The site considered here poses a mixed chemical problem: acidic side chains lie beside leucines and a tyrosine, on a surface built from helix, strand and loop. A binder must cover the nonpolar patches without leaving the neighbouring charges short of water or partners. The target is a substrate-binding domain-containing protein from Acinetobacter, possibly just one domain of it, and the binder is a 116-residue nanobody. All structures and binding changes described here are computed predictions rather than experimental observations.

Target sequence: LCNKALFLFHKIVKVEILPVTALYNNQPKYSFNELFPLLSYSKQAYLRKCVDDIIENQLNYRILYETDNASDLKELVLQGLGIAWLPKLLVEKEIAENKLKIVEPINFHTYQDVYIIRRKIVLSKRINYIWDFLTSQEFK

Starting nanobody: QVQLVESGGGLVQPRGSLRLSCAASGFTSSFNFMSWYRQAPGKEREMVSTIKLDTGRTNYSDSVKGRFTISRDNAKNTVYLHMNSLKPEDTAVYYCNATNREDNPWGQGTQVTVSS

In silico complex, binder last:
Amino acid sequence: LCNKALFLFHKIVKVEILPVTALYNNQPKYSFNELFPLLSYSKQAYLRKCVDDIIENQLNYRILYETDNASDLKELVLQGLGIAWLPKLLVEKEIAENKLKIVEPINFHTYQDVYIIRRKIVLSKRINYIWDFLTSQEFK
Amino acid sequence: QVQLVESGGGLVQPRGSLRLSCAASGFTSSFNFMSWYRQAPGKEREMVSTIKLDTGRTNYSDSVKGRFTISRDNAKNTVYLHMNSLKPEDTAVYYCNATNREDNPWGQGTQVTVSS
Repeated sequence: LCNKALFLFHKIVKVEILPVTALYNNQPKYSFNELFPLLSYSKQAYLRKCVDDIIENQLNYRILYETDNASDLKELVLQGLGIAWLPKLLVEKEIAENKLKIVEPINFHTYQDVYIIRRKIVLSKRINYIWDFLTSQEFK
Repeated sequence: QVQLVESGGGLVQPRGSLRLSCAASGFTSSFNFMSWYRQAPGKEREMVSTIKLDTGRTNYSDSVKGRFTISRDNAKNTVYLHMNSLKPEDTAVYYCNATNREDNPWGQGTQVTVSS
């Protein structure tokens, strides 16, 4: 039982989290068909759990990088270092420009509903991370 | 050609400290990231720490957080790894890596051995 009178809940967006990789000779540089370098979130990152829930025991990967900064993962994947799961809004320009490619098959996409939850006091740092990404005007 | 040269490895007792250095030379373009990796016998190479060279933002693997610190000296094109509270499981060859859109060079590695 949740006491909803103590909180305001607003669902603002469903964030699609996509596996992407750079292109090499106009083809995805990495695929799920073989062991791939994973550019991963740190264990304390909220998105790490979202990704682990869909890929652990399903895919063969080696963690090459760990970070709690999605923008750094974007830079690293653009450099061709592996596959990263990234919010669609962060990478949609690069996908449209053929700098990144979504890795098939689509069943390894995940999603996160994002709420703004207000008490009179504090948003969590994980919500702030996703929120700052989603409300940023820098994702054109 | 770009060269990364590691130094500072050695034998150390548990709970001891070491400082590794990685000096970059021969490059024509700035790197975005410089990183330390390590590889223990029979294991895959793993990330230890990364620094973004333009901002100084650092990142660490969970196994070294709170014990290791990466830092940079951009004037010398050198990155350091300060390793404190060393454990036997930190025994590995430590490799320096740098990357930008054009290059991803690796150093030759320096051995760190923490006696049990």

Residues are numbered sequentially along each chain, without an antibody numbering scheme. Each mutant is compared with the template, the best design up to that point, and all mutations are in the nanobody.

T99S is predicted to be helpful. In CDR3, Thr99 hydrogen-bonds to the target's Gln79 and rests against its Leu81. Serine, one methyl group smaller, keeps only the hydrogen bond, and the binder's Met47 also loses touch with the target's Glu66. These losses do not explain the gain, but the mutant becomes the template.

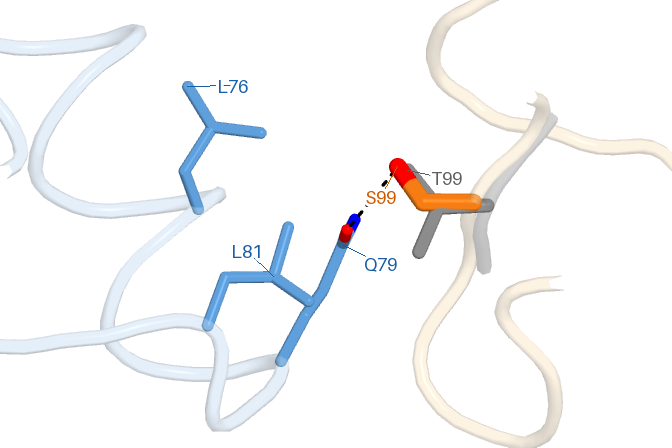
T99S beside target Leu76, Gln79 and Leu81, with the old side chain gray, the new one orange and target residues blue. The close-ups each come from a single predicted structure, whose polar contacts are dashed; the discussion ignores those that don't recur across predictions.

Together, F33R, T50K and S99T are predicted to be very harmful, leaving no reliable binding mode. In the template, Phe33 of CDR1 lies against the target's Asp72, Glu75 and Leu76, while Thr50 of CDR2 touches and hydrogen-bonds to its Tyr65. S99T merely restores the starting residue, so partial burial of two new charges is the likelier cause.

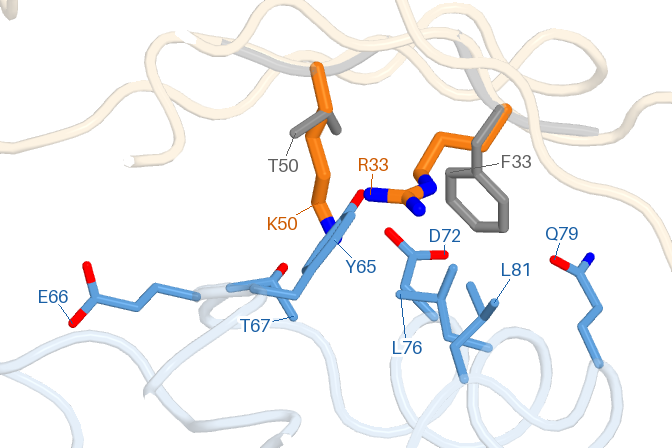
F33R and T50K overlaid on the template's pose, near target Tyr65, Asp72 and Leu76.

The combination T28I, F33I and N59S is also predicted to be very harmful, and the complex cannot be modelled with confidence. Thr28 in CDR1 has no lasting target contact, but the mutant gives up the Phe33 ring and shortens Asn59, which meets the target's Thr67. No single mutation can be blamed.

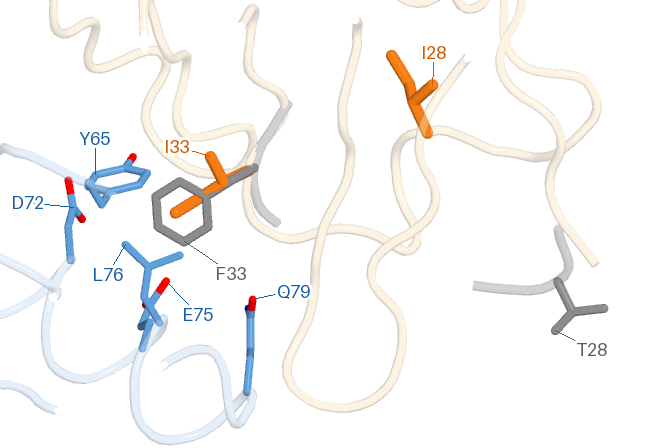
F33I and T28I overlaid on the template's pose, near target Asp72, Glu75 and Leu76.

T28I, T50F and N59S are predicted to be very helpful as a set. Where Thr50 reached only Tyr65, Phe50 spans the target's Tyr65, Asp72 and Leu76. Ser59, also in CDR2, trades the Thr67 contact for hydrogen bonds to Tyr65 and Asp72, and Ile28 stays out of contact. The binder shifts, separating its Tyr37 from the target's Leu64 and its Asn104 from Leu81. The ring and hydroxyl plausibly bridge strand and helix together, although their shares are unresolved. All three mutations enter the template.

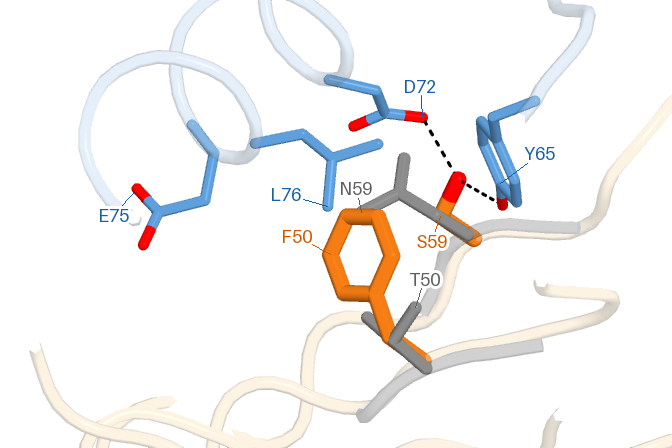
T50F and N59S with target Tyr65, Asp72, Glu75 and Leu76, the old binder overlaid on the new pose.

The mutant carrying F33I, S99Y and R101L has a helpful predicted effect. Ile33 retains the phenylalanine's contacts with the target's Glu75 and Gln79, though not Leu76. Ser99 only grazed Gln79, whereas Tyr99 lies against the target's Leu81. Arg101 had no consistent partner, but Leu101 meets Gln79 and makes a backbone hydrogen bond to the target's Lys29. The binder's Tyr37 also regains Leu64. Better coverage by CDR3 may account for the gain, and this mutant becomes the template.

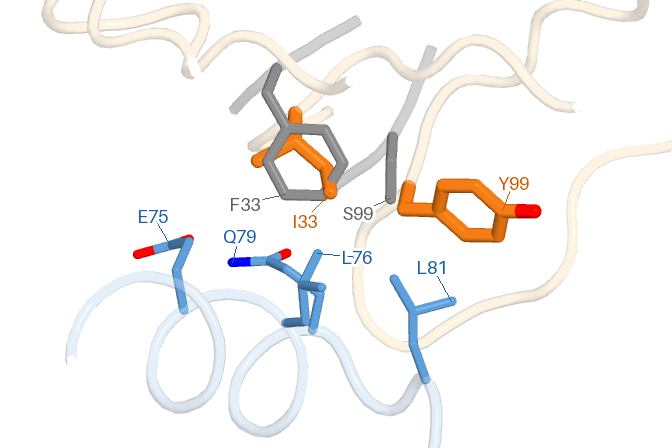
F33I and S99Y with target Glu75, Leu76, Gln79 and Leu81.

For F50V, S59T and D103T, the prediction is very harmful, with no dependable pose. The mutant removes the ring that now touches the target's Tyr65, Asp72, Glu75 and Leu76, and adds a methyl beside the hydrogen-bonding hydroxyl of Ser59. Asp103 in CDR3 only brushes the target's Lys29, making the CDR2 mutations the stronger suspects.

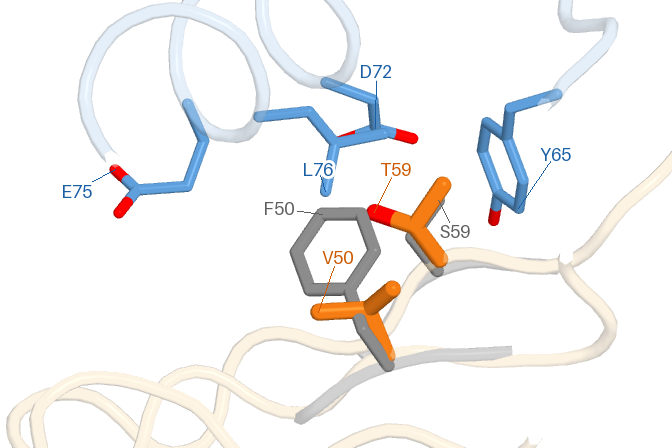
F50V and S59T overlaid on the template's pose, near target Tyr65, Asp72, Glu75 and Leu76.

F50V alone is predicted to be very harmful and is enough to leave the pose uncertain. Valine is hydrophobic too, but is probably too short to reach from the target's Tyr65 to its Leu76 as phenylalanine does.

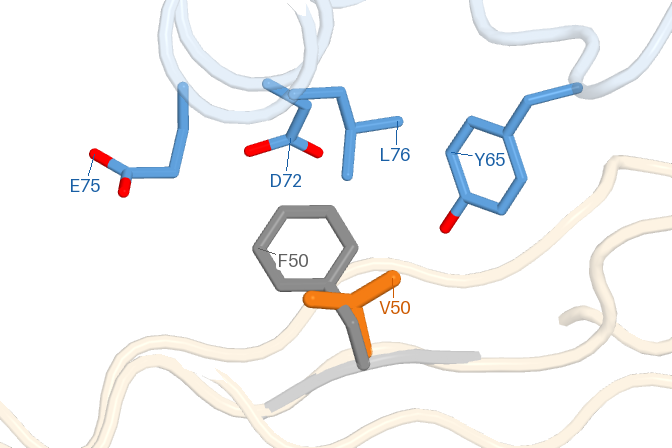
F50V overlaid on the template's pose, near target Tyr65, Asp72, Glu75 and Leu76.

S59Y is likewise predicted to be very harmful, and no convincing complex emerges. Ser59 sits close against the target's Asp72 and hydrogen-bonds to both it and Tyr65. Tyrosine retains a hydroxyl but carries it much farther out, on a ring that probably does not fit.

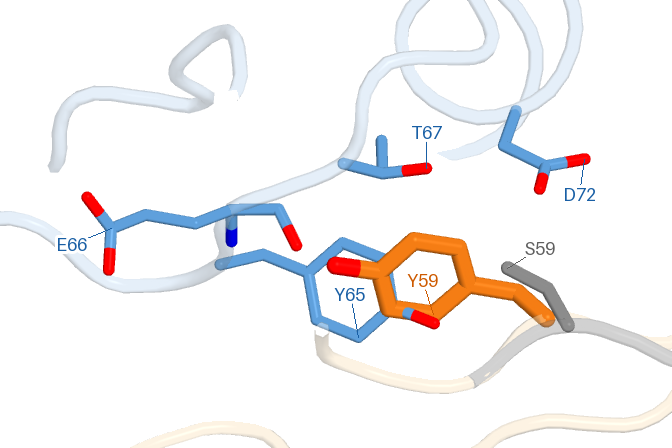
S59Y overlaid on the template's pose, near target Tyr65, Glu66, Thr67 and Asp72.

R57I, Y99S and N100R have a very harmful predicted effect, again without a trustworthy pose. They remove the salt bridge from Arg57 in CDR2 to the target's Asp72, strip away the ring covering Leu81, and put a charge where Asn100 skims the target's Gln79. Their contributions cannot be separated.

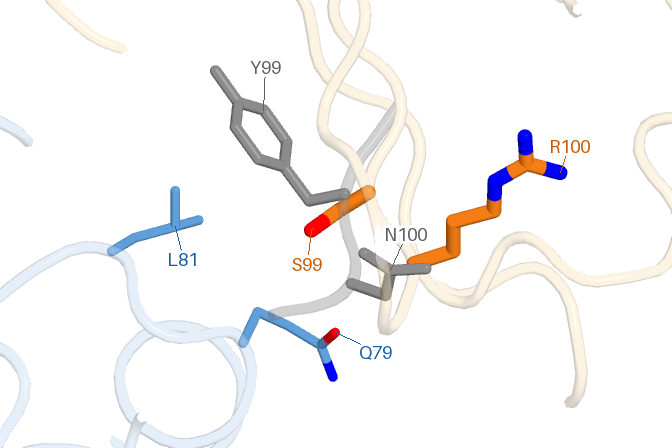
Y99S and N100R overlaid on the template's pose, near target Gln79 and Leu81.

Combining N32S, K52L and L101R is predicted to be very harmful. A pose survives, but it is depleted. Ser32 in CDR1 loses the asparagine's hydrogen bond to the target's Gln79. Leu52 in CDR2 cannot replace the lysine's salt bridge to Glu75 and only grazes Leu81, while Arg101 holds neither Lys29 nor Gln79. The binder's Ile33 and Phe50 also let go of Gln79 and Glu75, respectively, suggesting a general loosening along the target's helix.

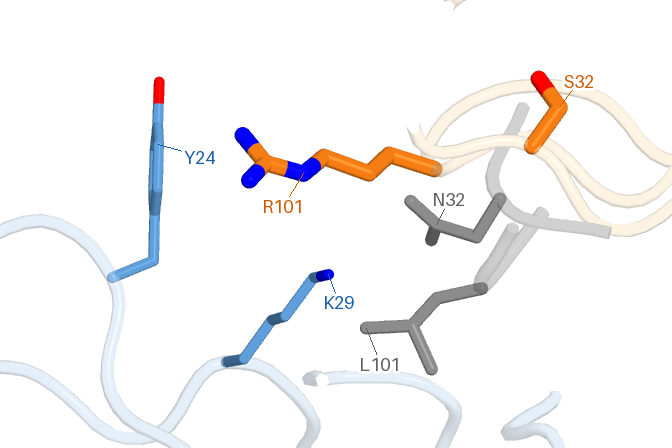
L101R and N32S with target Tyr24 and Lys29, the old binder overlaid on the new pose.

On its own, R57L is predicted to be very harmful, and the binder has no well-defined placement. The salt bridge to the target's Asp72 is necessarily lost, but leucine also brings a purely nonpolar group toward an acidic surface, which may carry its own cost.

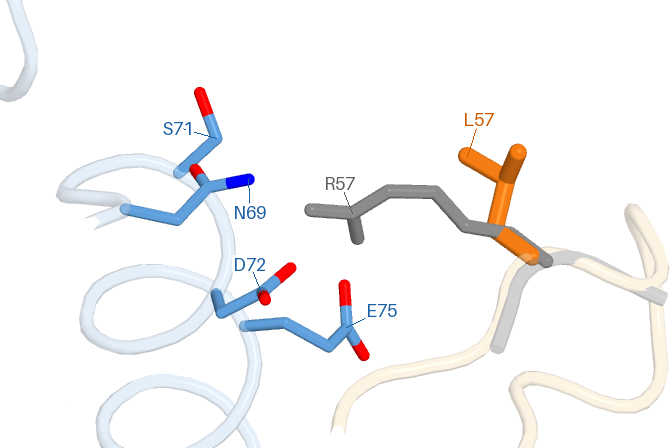
R57L overlaid on the template's pose, near target Asn69, Ser71, Asp72 and Glu75.

With F50I, Y99W and L101V, the predicted effect is very harmful and the binding mode unresolved. The mutant enlarges the ring on the target's Leu81 and shortens the side chain on Gln79. Losing Phe50 could suffice, as it does with valine, so little can be concluded about the CDR3 mutations.

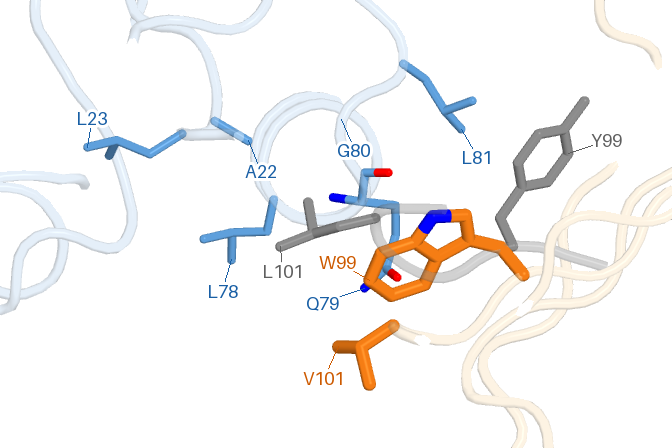
Y99W and L101V overlaid on the template's pose, near target Leu78, Gln79 and Leu81.

I33Q, F50N and N100Q are predicted to be very harmful, yielding no credible pose. Polar amides replace Ile33, which lies on the target's Glu75 and Gln79, and the central Phe50. Lost hydrophobic packing seems a likelier cause than lengthening the marginal Asn100.

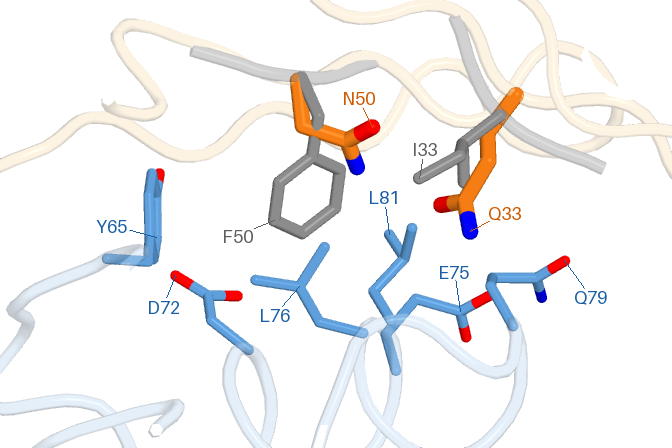
I33Q and F50N overlaid on the template's pose, near target Tyr65, Glu75, Leu76 and Gln79.

The single mutation S59H is predicted to be very harmful, with no firm pose. Histidine can form hydrogen bonds, yet it fares like tyrosine, which suggests that the space by the target's Tyr65 and Asp72 is too tight for a ring.

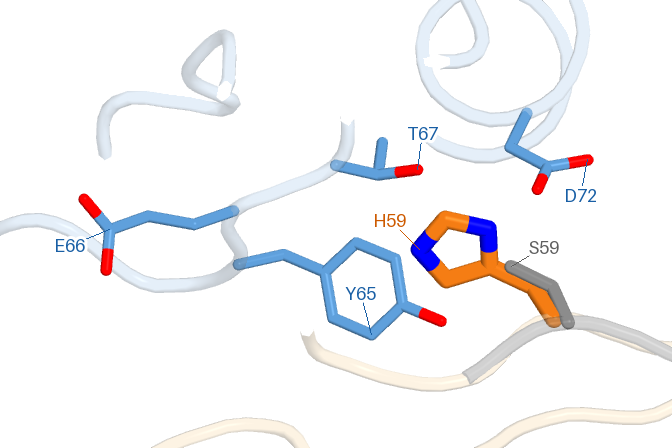
S59H overlaid on the template's pose, near target Tyr65, Glu66, Thr67 and Asp72.

R57S, N100Q and L101T are predicted to be harmless overall, leaving binding about the same and the template unchanged. Ser57 forfeits the salt bridge to the target's Asp72, Gln100 skims Gln79 as the asparagine did, and Thr101 keeps only faint contact with Lys29 and Gln79. The bridge therefore appears dispensable here. Unless the other mutations compensate, the trouble with Leu57 probably lies in its nonpolar bulk.

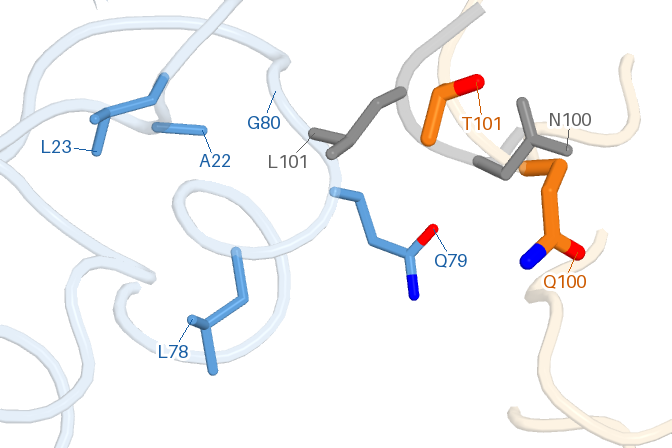
L101T and N100Q with target Ala22, Leu23, Leu78, Gln79 and Gly80.

F50L is predicted to be very harmful, leaving the complex poorly defined. Leucine is longer than valine, yet it still cannot stand in for phenylalanine against the target's Tyr65, Asp72, Glu75 and Leu76. The ring's flat, broad shape seems to matter beyond hydrophobicity alone.

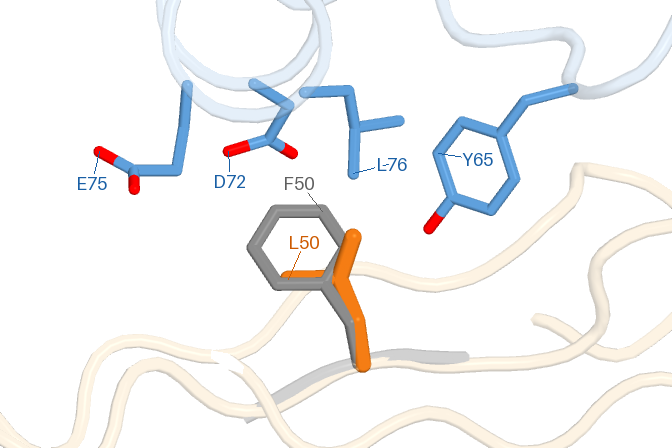
F50L overlaid on the template's pose, near target Tyr65, Asp72, Glu75 and Leu76.

The best design overall is the template established by F33I, S99Y and R101L. It differs from the start by T28I, F33I, T50F, N59S, T99Y and R101L, and is predicted to bind far better, with a confidently modelled interface.

Final nanobody: QVQLVESGGGLVQPRGSLRLSCAASGFISSFNIMSWYRQAPGKEREMVSFIKLDTGRTSYSDSVKGRFTISRDNAKNTVYLHMNSLKPEDTAVYYCNAYNLEDNPWGQGTQVTVSS

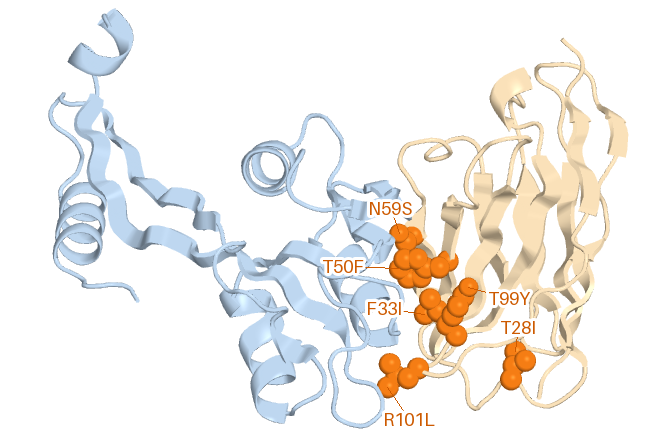
The final complex, with the target pale blue, the binder pale orange and side chains that differ from the start as orange spheres.

The predictions favor a binder anchored between the target's Tyr65 and the helix bearing Asp72, Glu75 and Leu76, with phenylalanine at binder position 50 and a small hydrogen-bonding serine at 59. Framework residues Met47 and Tyr60 to Asp62 add backbone hydrogen bonds along the target's Leu64 to Glu66. On less direct evidence, the predictions also favor Lys52 paired with the target's Glu75, Asn32 and Ile33 against its Gln79, and Tyr99 over its Leu81. Position 57 appears to suit a polar residue, charged or not, and position 101 accepts leucine or, in one combination, threonine. The substitutions to avoid are smaller aliphatic residues in place of Phe50, rings at 59 and leucine at 57.